Q: A tryptophan lies among the strands of this site, in company with acidic, basic and polar side chains. The target is a bacterial DUF3039 domain-containing protein, and the binder is an antibody Fv.

Target: MGSTMNDLVTYIRAIHRQAGPAILVRQQSEQHSEQDESGTLTHHRQTHYWFANGVVICHQLELDEDPSPQVCPECWISYRVVASPIPITPVRKLFHNPCQEAFWLKMQEITPAG

Starting design: VH: QVQLQESGPGLVKPSETLSLTCTVSGFDVSKSNWHWVRQAPGKGLEWLGVIWSDGVTDYNTPFTSRLTISVDTSKNQFSLKLSSVTAADTAVYYCARFTLGMLAHWGQGTLVTVSS VL: EIVLTQSPDFQSVTPKEKVTITCRASQSVDAFLHWYQQKPDQSPKLLIKHASTLVSGIPSRFSGSGSGTDFTLTINSLEAEDAATYYCQQTNELPLTFGQGTKLEIK

Folding the sequences together gives this model.
């Protein structure tokens, strides 16, 4: 009992190498950093994931450099459907830190319908 | 520091195409997500659309048939074209940079009046 | 489309008073709710990001709280320069949407 090919979560789980029907066939990452006037360094990473069924997902991560390491720093994590031959719902999923994403992924294993 | 400046004609005739350019300083236009927002005089803010750093665009539903957002990397600019304008398109138009999940940097805005 | 409803639409206030503005979303926006200040003939200025995080350089009398559907912007001890229109805005999904605005004036 798992998510369908019309659910965005099916592809996010595949990106995280979790069990499911989506087959990842290609990925490509780009990254850069910038510094603002205050000296804060912001890191950007963008990865496109191509799936065998023609779905393409863009993952973006943006975060400020934190001189005091934290387990779950505030950041912007985005999954966006770039192209799909089938309807996918939702077309975007966001997280504001890595712990939120990890918890959400864990809950998909326990309660995949909800 | 990232700075944004809108430019374009302040007056556009009905049925013509409104064309605006946002000039970006202090950051590479190809490496961020860029938005257009407008505000009719005395009214609230209305999101028009985005061009993502990978070149994909998303437009607000009322504008999908009339709106084009594009990037010119050689000039470090992104632009808006809105076709078939009416008086209802009279507004201050803002360009904005989306980073860290919000519209943190805004241009000063430019008023475009649609009138005969 | 997520509708954001602010309350009140307008408030005339005395300096040094505490001001509370609410924003209710028609569905959950998680923490992806931001507050802007806009003064006449100016672009919007970001005050609070992600519901409760004060933007660098914004006075500490501004604070935000809430998650999901119910959000609050608070101005402790209002200053004359805080007379402006305030907007909430969500970035949880497209289209990005704004509240209708709350205009604060000084008595």
């Amino acid at each position: 009992m798992g998510s369908t090919m019309n659910d965005l979560v099916t592809y996010i789980r595949a990106i995280h190498r979790q069990a499911g029907p989506a087959i990842l066939v290609r990925q490509q990452s780009e990254q850069h950093s910038e510094q603002d006037e205050s000296g804060t360094l912001t890191h950007h990473r963008q990865t496109h994931y191509w799936f065998a069924n023609g779905v393409v997902i863009c993952h973006q991560l943006e975060l400020d450099e934190d001189p005091s390491p934290q387990v779950c720093p505030e950041c912007w994590i985005s999954y966006r459907v770039v192209a799909s031959p089938i309807p996918i719902t939702p077309v975007r999923k966001l997280f504001h830190n890595p712990c939120q994403e990890a918890f959400w992924l864990k809950m998909q294993e326990i309660t995949p319908a909800g | 520091q990232v700075q944004l400046q809108e430019s374009g004609p302040g007056l556009v005739k009905p049925s013509e195409t409104l064309s605006l350019t946002c000039t970006v300083s202090g950051f590479d236009v190809s490496k961020s997500n860029w938005h257009w927002v407008r505000q009719a005089p005395g009214k609230g803010l209305e999101w028009l659309g985005v061009i993502w750093s990978d070149g994909v665009t998303d437009y607000n539903t009322p504008f999908t048939s009339r709106l084009t957002i594009s990037v010119d990397t050689s000039k470090n600019q992104f632009s808006l074209k809105l076709s078939s304008v009416t008086a209802a398109d009279t507004a201050v138009y803002y360009c904005a940079r989306f980073t860290l999940g919000m519209l943190a940097h805004w241009g000063q805005g430019t008023l475009v009046t649609v009138s005969s | 489309e997520i509708v954001l409803t602010q309350s009140p639409d307008f408030q005339s206030v005395t300096p040094k008073e505490k001001v509370t503005i609410t924003c209710r979303a028609s569905q959950s926006v998680d923490a992806f709710l931001h507050w802007y200040q806009q003064k006449p003939d100016q672009s919007p200025k970001l005050l609070i990001k992600h519901a409760s995080t004060l933007v660098s350089g914004i006075p500490s009398r501004f604070s935000g709280s809430g998650s999901g559907t119910d959000f609050t912007l608070t101005i402790n001890s209002l200053e004359a320069e805080d007379a402006a229109t305030y907007y909430c805005q969500q970035t949880n999904e497209l289209p990005l949407t704004f509240g209708q605005g709350t205009k604060l004036e000084i008595k």

How should I read the effects of mutating it?

A: The structures and the outcomes are all computed, and none is measured. Binder residues are marked heavy or light, with numbering sequential along each chain rather than by an antibody scheme.

Q: The first trial is heavy T99N, in CDR-H3, where the threonine hydrogen-bonds to target E62. Does it raise, lower or preserve binding?

A: It lowers predicted binding. The asparagine only grazes target T42, H44 and E62, and the hydrogen bond is gone. Its amide probably cannot take up the position of the shorter threonine's hydroxyl. The starting design remains the current lead.

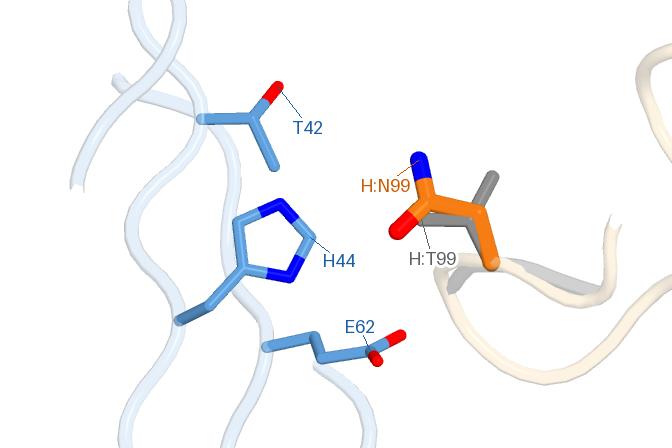
Heavy T99N beside target T42, H44 and E62, with the old side chain gray, the new one orange and the target's residues blue. In every panel, a dashed line is a polar contact in that particular model; a bond that most other predictions lack is treated as absent in the text.

Q: Heavy S53 in CDR-H2 hydrogen-bonds to target Q46, and light F32 in CDR-L1 rests against target L94, F95 and H96. What's the verdict on heavy S53R with light F32I?

A: Unfavorable: weaker predicted binding. The arginine loses the bond to Q46, and the isoleucine keeps only H96. Light T91 gains a backbone hydrogen bond to target H96, but heavy W52 lets go of target R80, and heavy D54 of target H48. The long arginine may unsettle CDR-H2, and isoleucine covers less surface than a ring, though their effects cannot be separated.

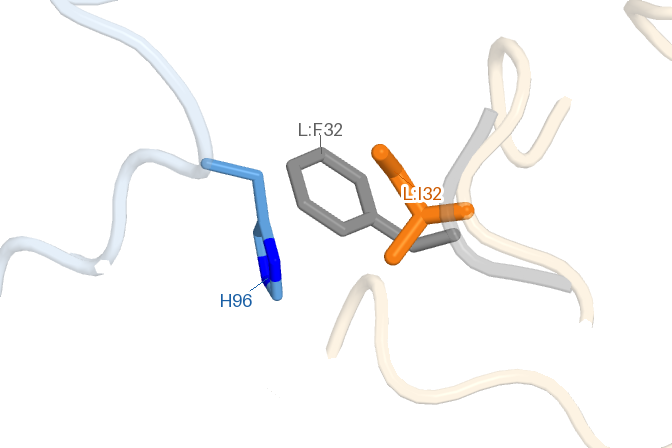
Light F32I beside target H96, with the old binder laid onto the new pose.

Q: Imagine changing the current lead only by light A31D, at a CDR-L1 alanine that touches target H96. How would affinity compare?

A: Predicted affinity is far lower. The aspartate keeps that contact and even hydrogen-bonds to H96, while heavy S53 gains a bond to target Q60. However, light D30 loses its bond to target Q100, and heavy L100 leaves target L63. A negative charge next to light D30 and near target E74 plausibly costs more than the new bonds repay.

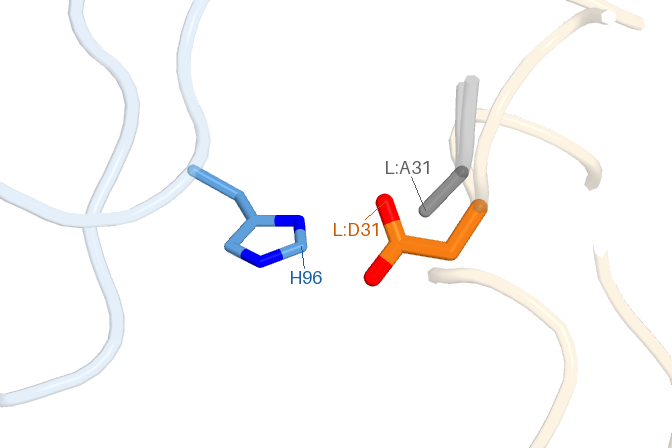
Light A31D beside target H96.

Q: Heavy D54, in CDR-H2, forms a salt bridge with target R80 and lies against target H48, hydrogen-bonding to it. Which way does binding move with heavy D54R?

A: Sharply downward, in the prediction. The arginine cannot be placed reliably, so its contacts are unknown. Reversing the charge would be expected to turn attraction to R80 into repulsion.

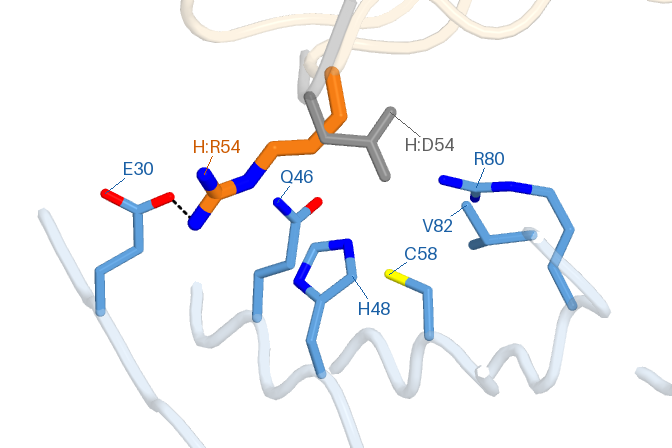
Heavy D54R with target residues including Q46, H48 and R80.

Q: Heavy D54Q replaces the same aspartate with a neutral amide. Before I put it on the order sheet, does it hurt binding?

A: Yes, predicted binding suffers badly, again with an uncertain pose. Glutamine brings no positive charge, so repulsion cannot explain both results. The likelier common cause is losing a short, negative side chain that suits both target H48 and R80.

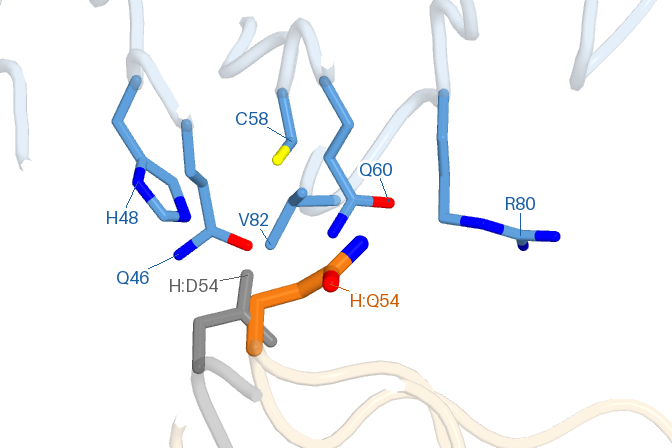
Heavy D54Q with target residues including H48, Q60 and R80.

Q: Heavy G101, in CDR-H3, just brushes the tryptophan, target W76. Does heavy G101Y favor or disfavor binding?

A: It strongly disfavors binding as modelled. No dependable pose emerges, so contacts cannot tell us why. There may be no room for a ring, or the loop may need a backbone shape that glycine adopts easily.

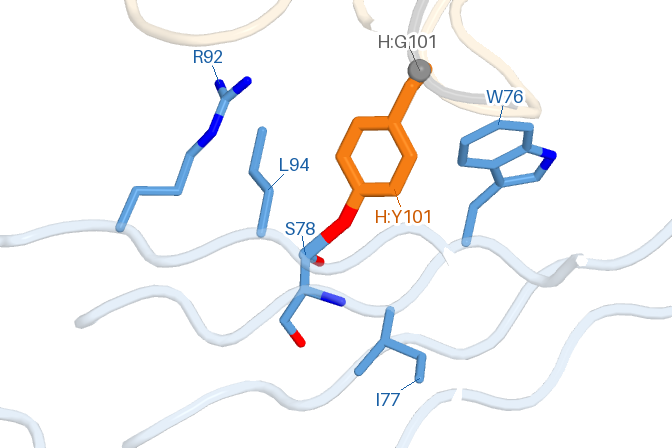
Heavy G101Y with target W76, I77, S78, R92 and L94.

Q: Heavy N33 in CDR-H1 skims target Q60 and W76, and light A31 touches target H96. Does heavy N33D with light A31K raise, lower or preserve binding?

A: It raises predicted binding, and both mutations enter the current lead. The lysine stays against H96 and forms a salt bridge with target E74, while the aspartate only skims Q60. Heavy W52 picks up target R92. Heavy L100 leaves target L63 and, with light H50, takes over from heavy F98 against W76. A preference for positive over negative charge at light 31 would also fit light A31D, but neither mutation in this pair is tested alone.

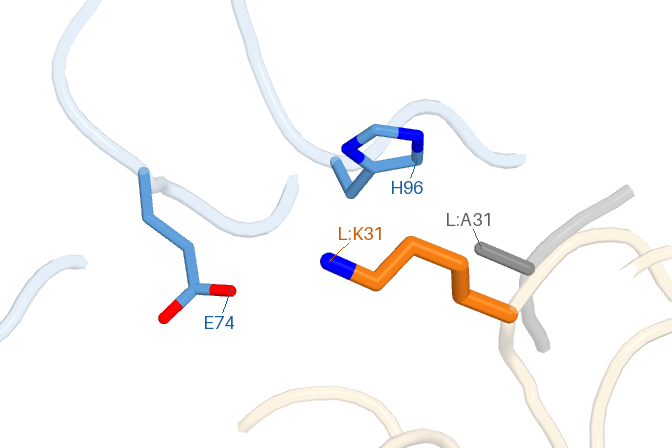
Light A31K beside target E74 and H96.

Q: Light F32 now contacts target W76, L94, F95 and H96, and light H50 in CDR-L2 leans on W76 too. What's the verdict on light F32S with light H50G?

A: Very unfavorable: much weaker predicted binding. The serine scarcely reaches H96, and the glycine makes no lasting contact. Heavy W52 shifts from target R92 to W76, heavy L100 loses W76, and light K31 loses its salt bridge. Heavy D33 bonds to target Q60 but sits near the like charge of target E62. Removing both rings probably strips support from the packing around the tryptophan.

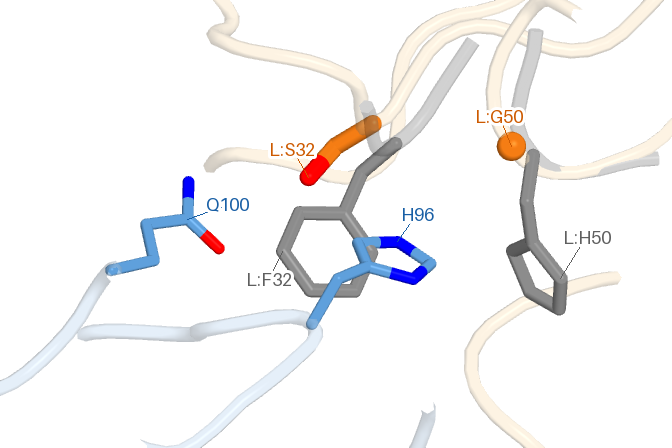
Light F32S and light H50G with target H96 and Q100, the old binder laid onto the new pose.

Q: Heavy L103, in CDR-H3, has no consistent contact with the target. How would a version differing only by heavy L103R compare?

A: It has higher predicted affinity and becomes the current lead. The arginine lies along target E34, D36 and T42, forms salt bridges with both acids, and hydrogen-bonds to T42 and the backbone of target T40. Heavy L100 also gains contact with target Q60, I77 and S78. Arginine's length and positive, hydrogen-donating tip appear to engage an acidic patch that leucine cannot use.

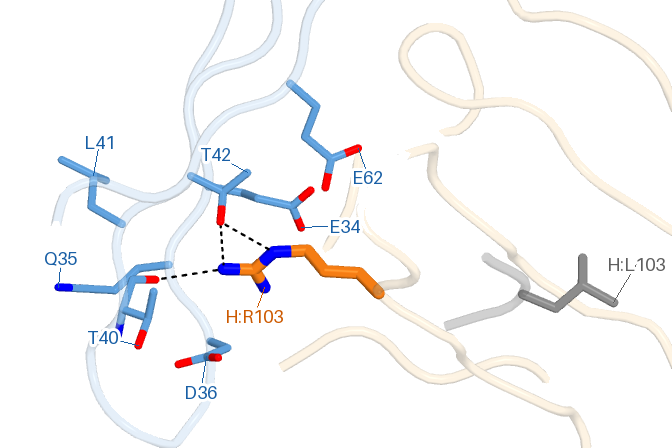
Heavy L103R with target residues including E34, D36, T40 and T42, the old binder laid onto the new pose.

Q: Light S56, in CDR-L2, is only just in reach of target S38. Which way does binding move with light S56M?

A: No real change is predicted, so the current lead stays. The methionine settles against S38, but covering a small polar loop residue probably earns little.

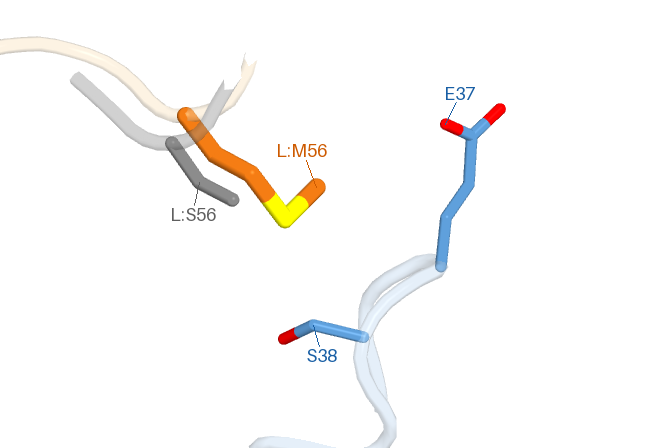
Light S56M beside target E37 and S38.

Q: Light T53, also in CDR-L2, grazes target E74. Before I order light T53N, does it hurt binding?

A: No, it is predicted to be essentially neutral, and it is not kept. The asparagine hydrogen-bonds to E74, while heavy K31 loses contact with target H32. These may cancel, or the new bond may merely replace one with water.

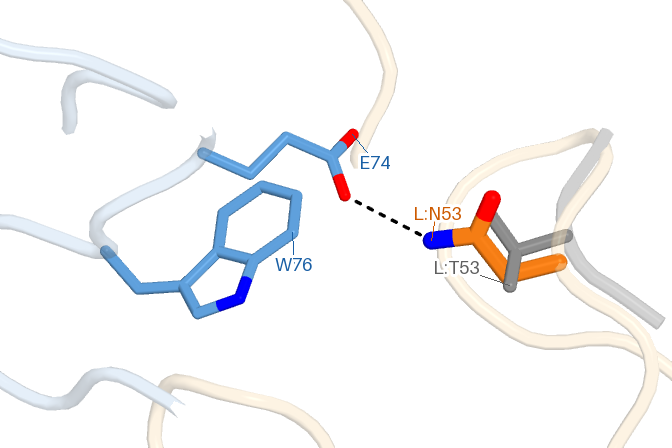
Light T53N beside target E74 and W76.

Q: Light N92, in CDR-L3, lightly touches target R92 and L94. Does light N92D favor or disfavor binding?

A: It does neither in the prediction, and the current lead stands. A backbone hydrogen bond to target R92 appears, but no salt bridge, which suggests the added charge goes unused.

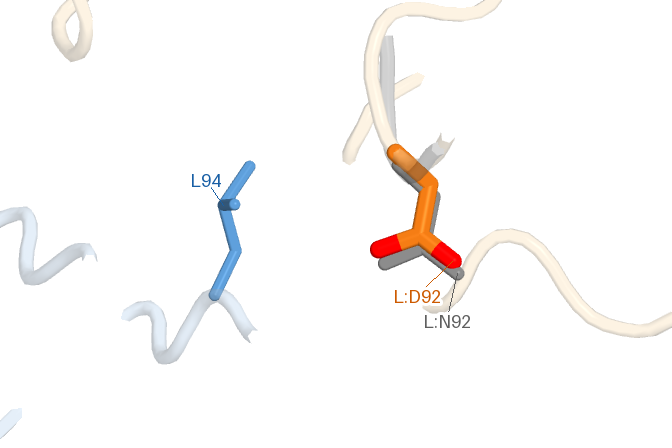
Light N92D beside target L94.

Q: Heavy W52 in CDR-H2 lies against target R80 and R92, and light K31 at this stage contacts just target H96. Does heavy W52Y with light K31Y raise, lower or preserve binding?

A: It preserves predicted binding, and neither is carried forward. Heavy Y52 keeps R80 but loses R92, which light L94 now touches. Light Y31 keeps H96. Both positions seem to tolerate tyrosine, at least together, so positive charge at light 31 does not look essential.

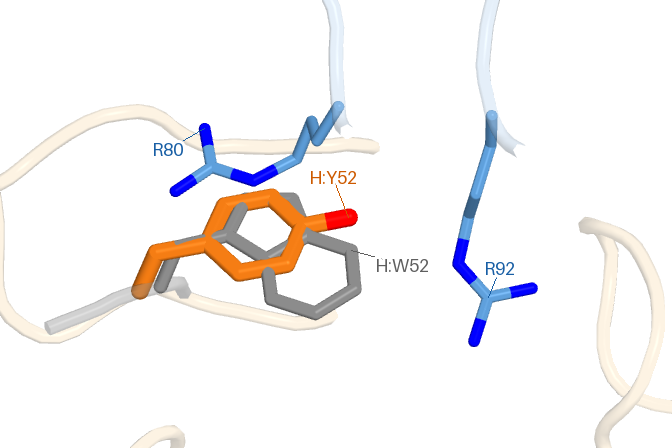
Heavy W52Y beside target R80 and R92.

Q: What's the verdict on heavy W52Y paired with heavy R103L, replacing the arginine that engages target E34, D36, T40 and T42?

A: Unfavorable: weaker predicted binding. The tyrosine again holds only target R80, and the leucine finds no stable partner. Heavy Q1 loses target E37, and heavy L100 trades target Q60 and I77 for T42. Losing the arginine is the likelier cause, since introducing it alone helps.

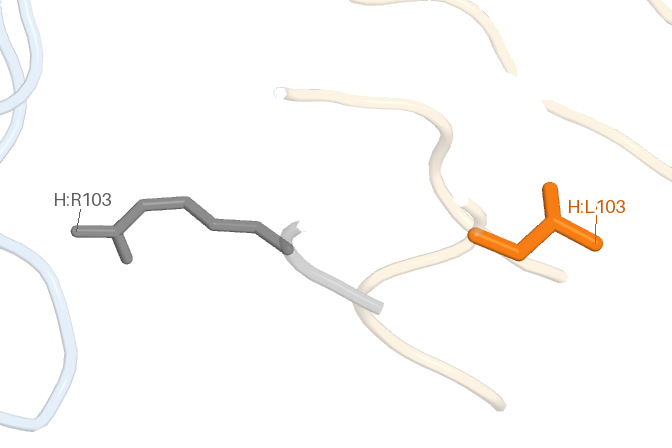
Heavy R103L, with the old binder laid onto the new pose and no target residue near enough to draw.

Q: Heavy K31 in CDR-H1 rests on target H32, and light E93 in CDR-L3 brushes target R92. How would a version with heavy K31H and light E93D compare?

A: Predicted affinity is comparable, so the current lead is unchanged. The histidine stays on H32 and adds a backbone hydrogen bond to it, while the aspartate remains at the fringe of R92. Both seem to do much the same job as the residues they replace.

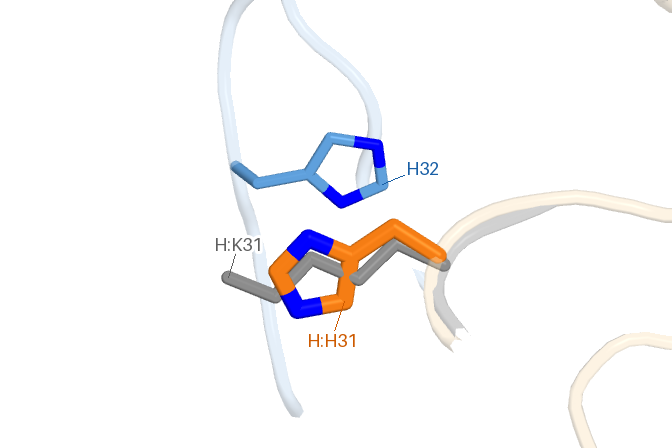
Heavy K31H beside target H32.

Q: Which design comes out best overall?

A: The one carrying heavy N33D, heavy L103R and light A31K. It is predicted to bind far better than the start, and its interface is modelled with confidence.

Its sequence: VH: QVQLQESGPGLVKPSETLSLTCTVSGFDVSKSDWHWVRQAPGKGLEWLGVIWSDGVTDYNTPFTSRLTISVDTSKNQFSLKLSSVTAADTAVYYCARFTLGMRAHWGQGTLVTVSS VL: EIVLTQSPDFQSVTPKEKVTITCRASQSVDKFLHWYQQKPDQSPKLLIKHASTLVSGIPSRFSGSGSGTDFTLTINSLEAEDAATYYCQQTNELPLTFGQGTKLEIK

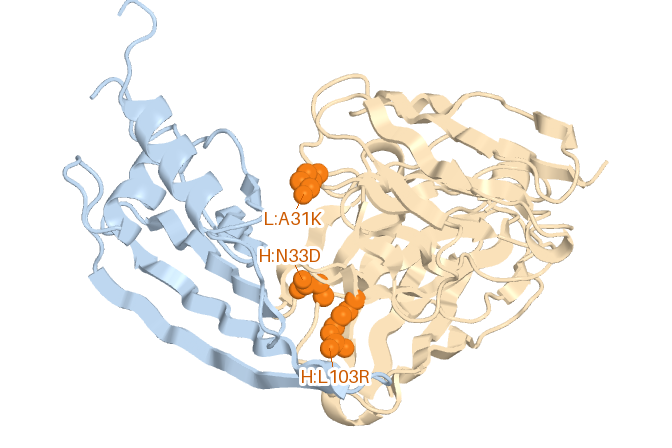
The whole final complex, with the target pale blue, the binder pale orange and the side chains that differ from the start as orange spheres.

Q: What does this target want from a binder?

A: The predictions favor matched charges in two places: arginine at heavy 103 for target E34 and D36, and aspartate at heavy 54 for target H48 and R80. In CDR-H3 they favor heavy T99, L100 and G101, which hydrogen-bond to target E62 while the leucine lies across the strands around target W76. Rings at light 32 and 50 also meet that tryptophan, with light F32 extending over target L94, F95 and H96.

Light 31 accepts lysine or, in the pairing tried, tyrosine against target H96. The lysine's salt bridge to target E74 is absent from the final model, and the contribution of heavy D33 is unresolved. Extra contacts at light 53, 56 and 92 or heavy 31 bring no clear predicted gain.

The predictions argue against aspartate at light 31, asparagine at heavy 99, a bulky ring at heavy 101, and giving up heavy D54 or R103. They also disfavor both variants that lose the ring at light 32, though each carries another mutation.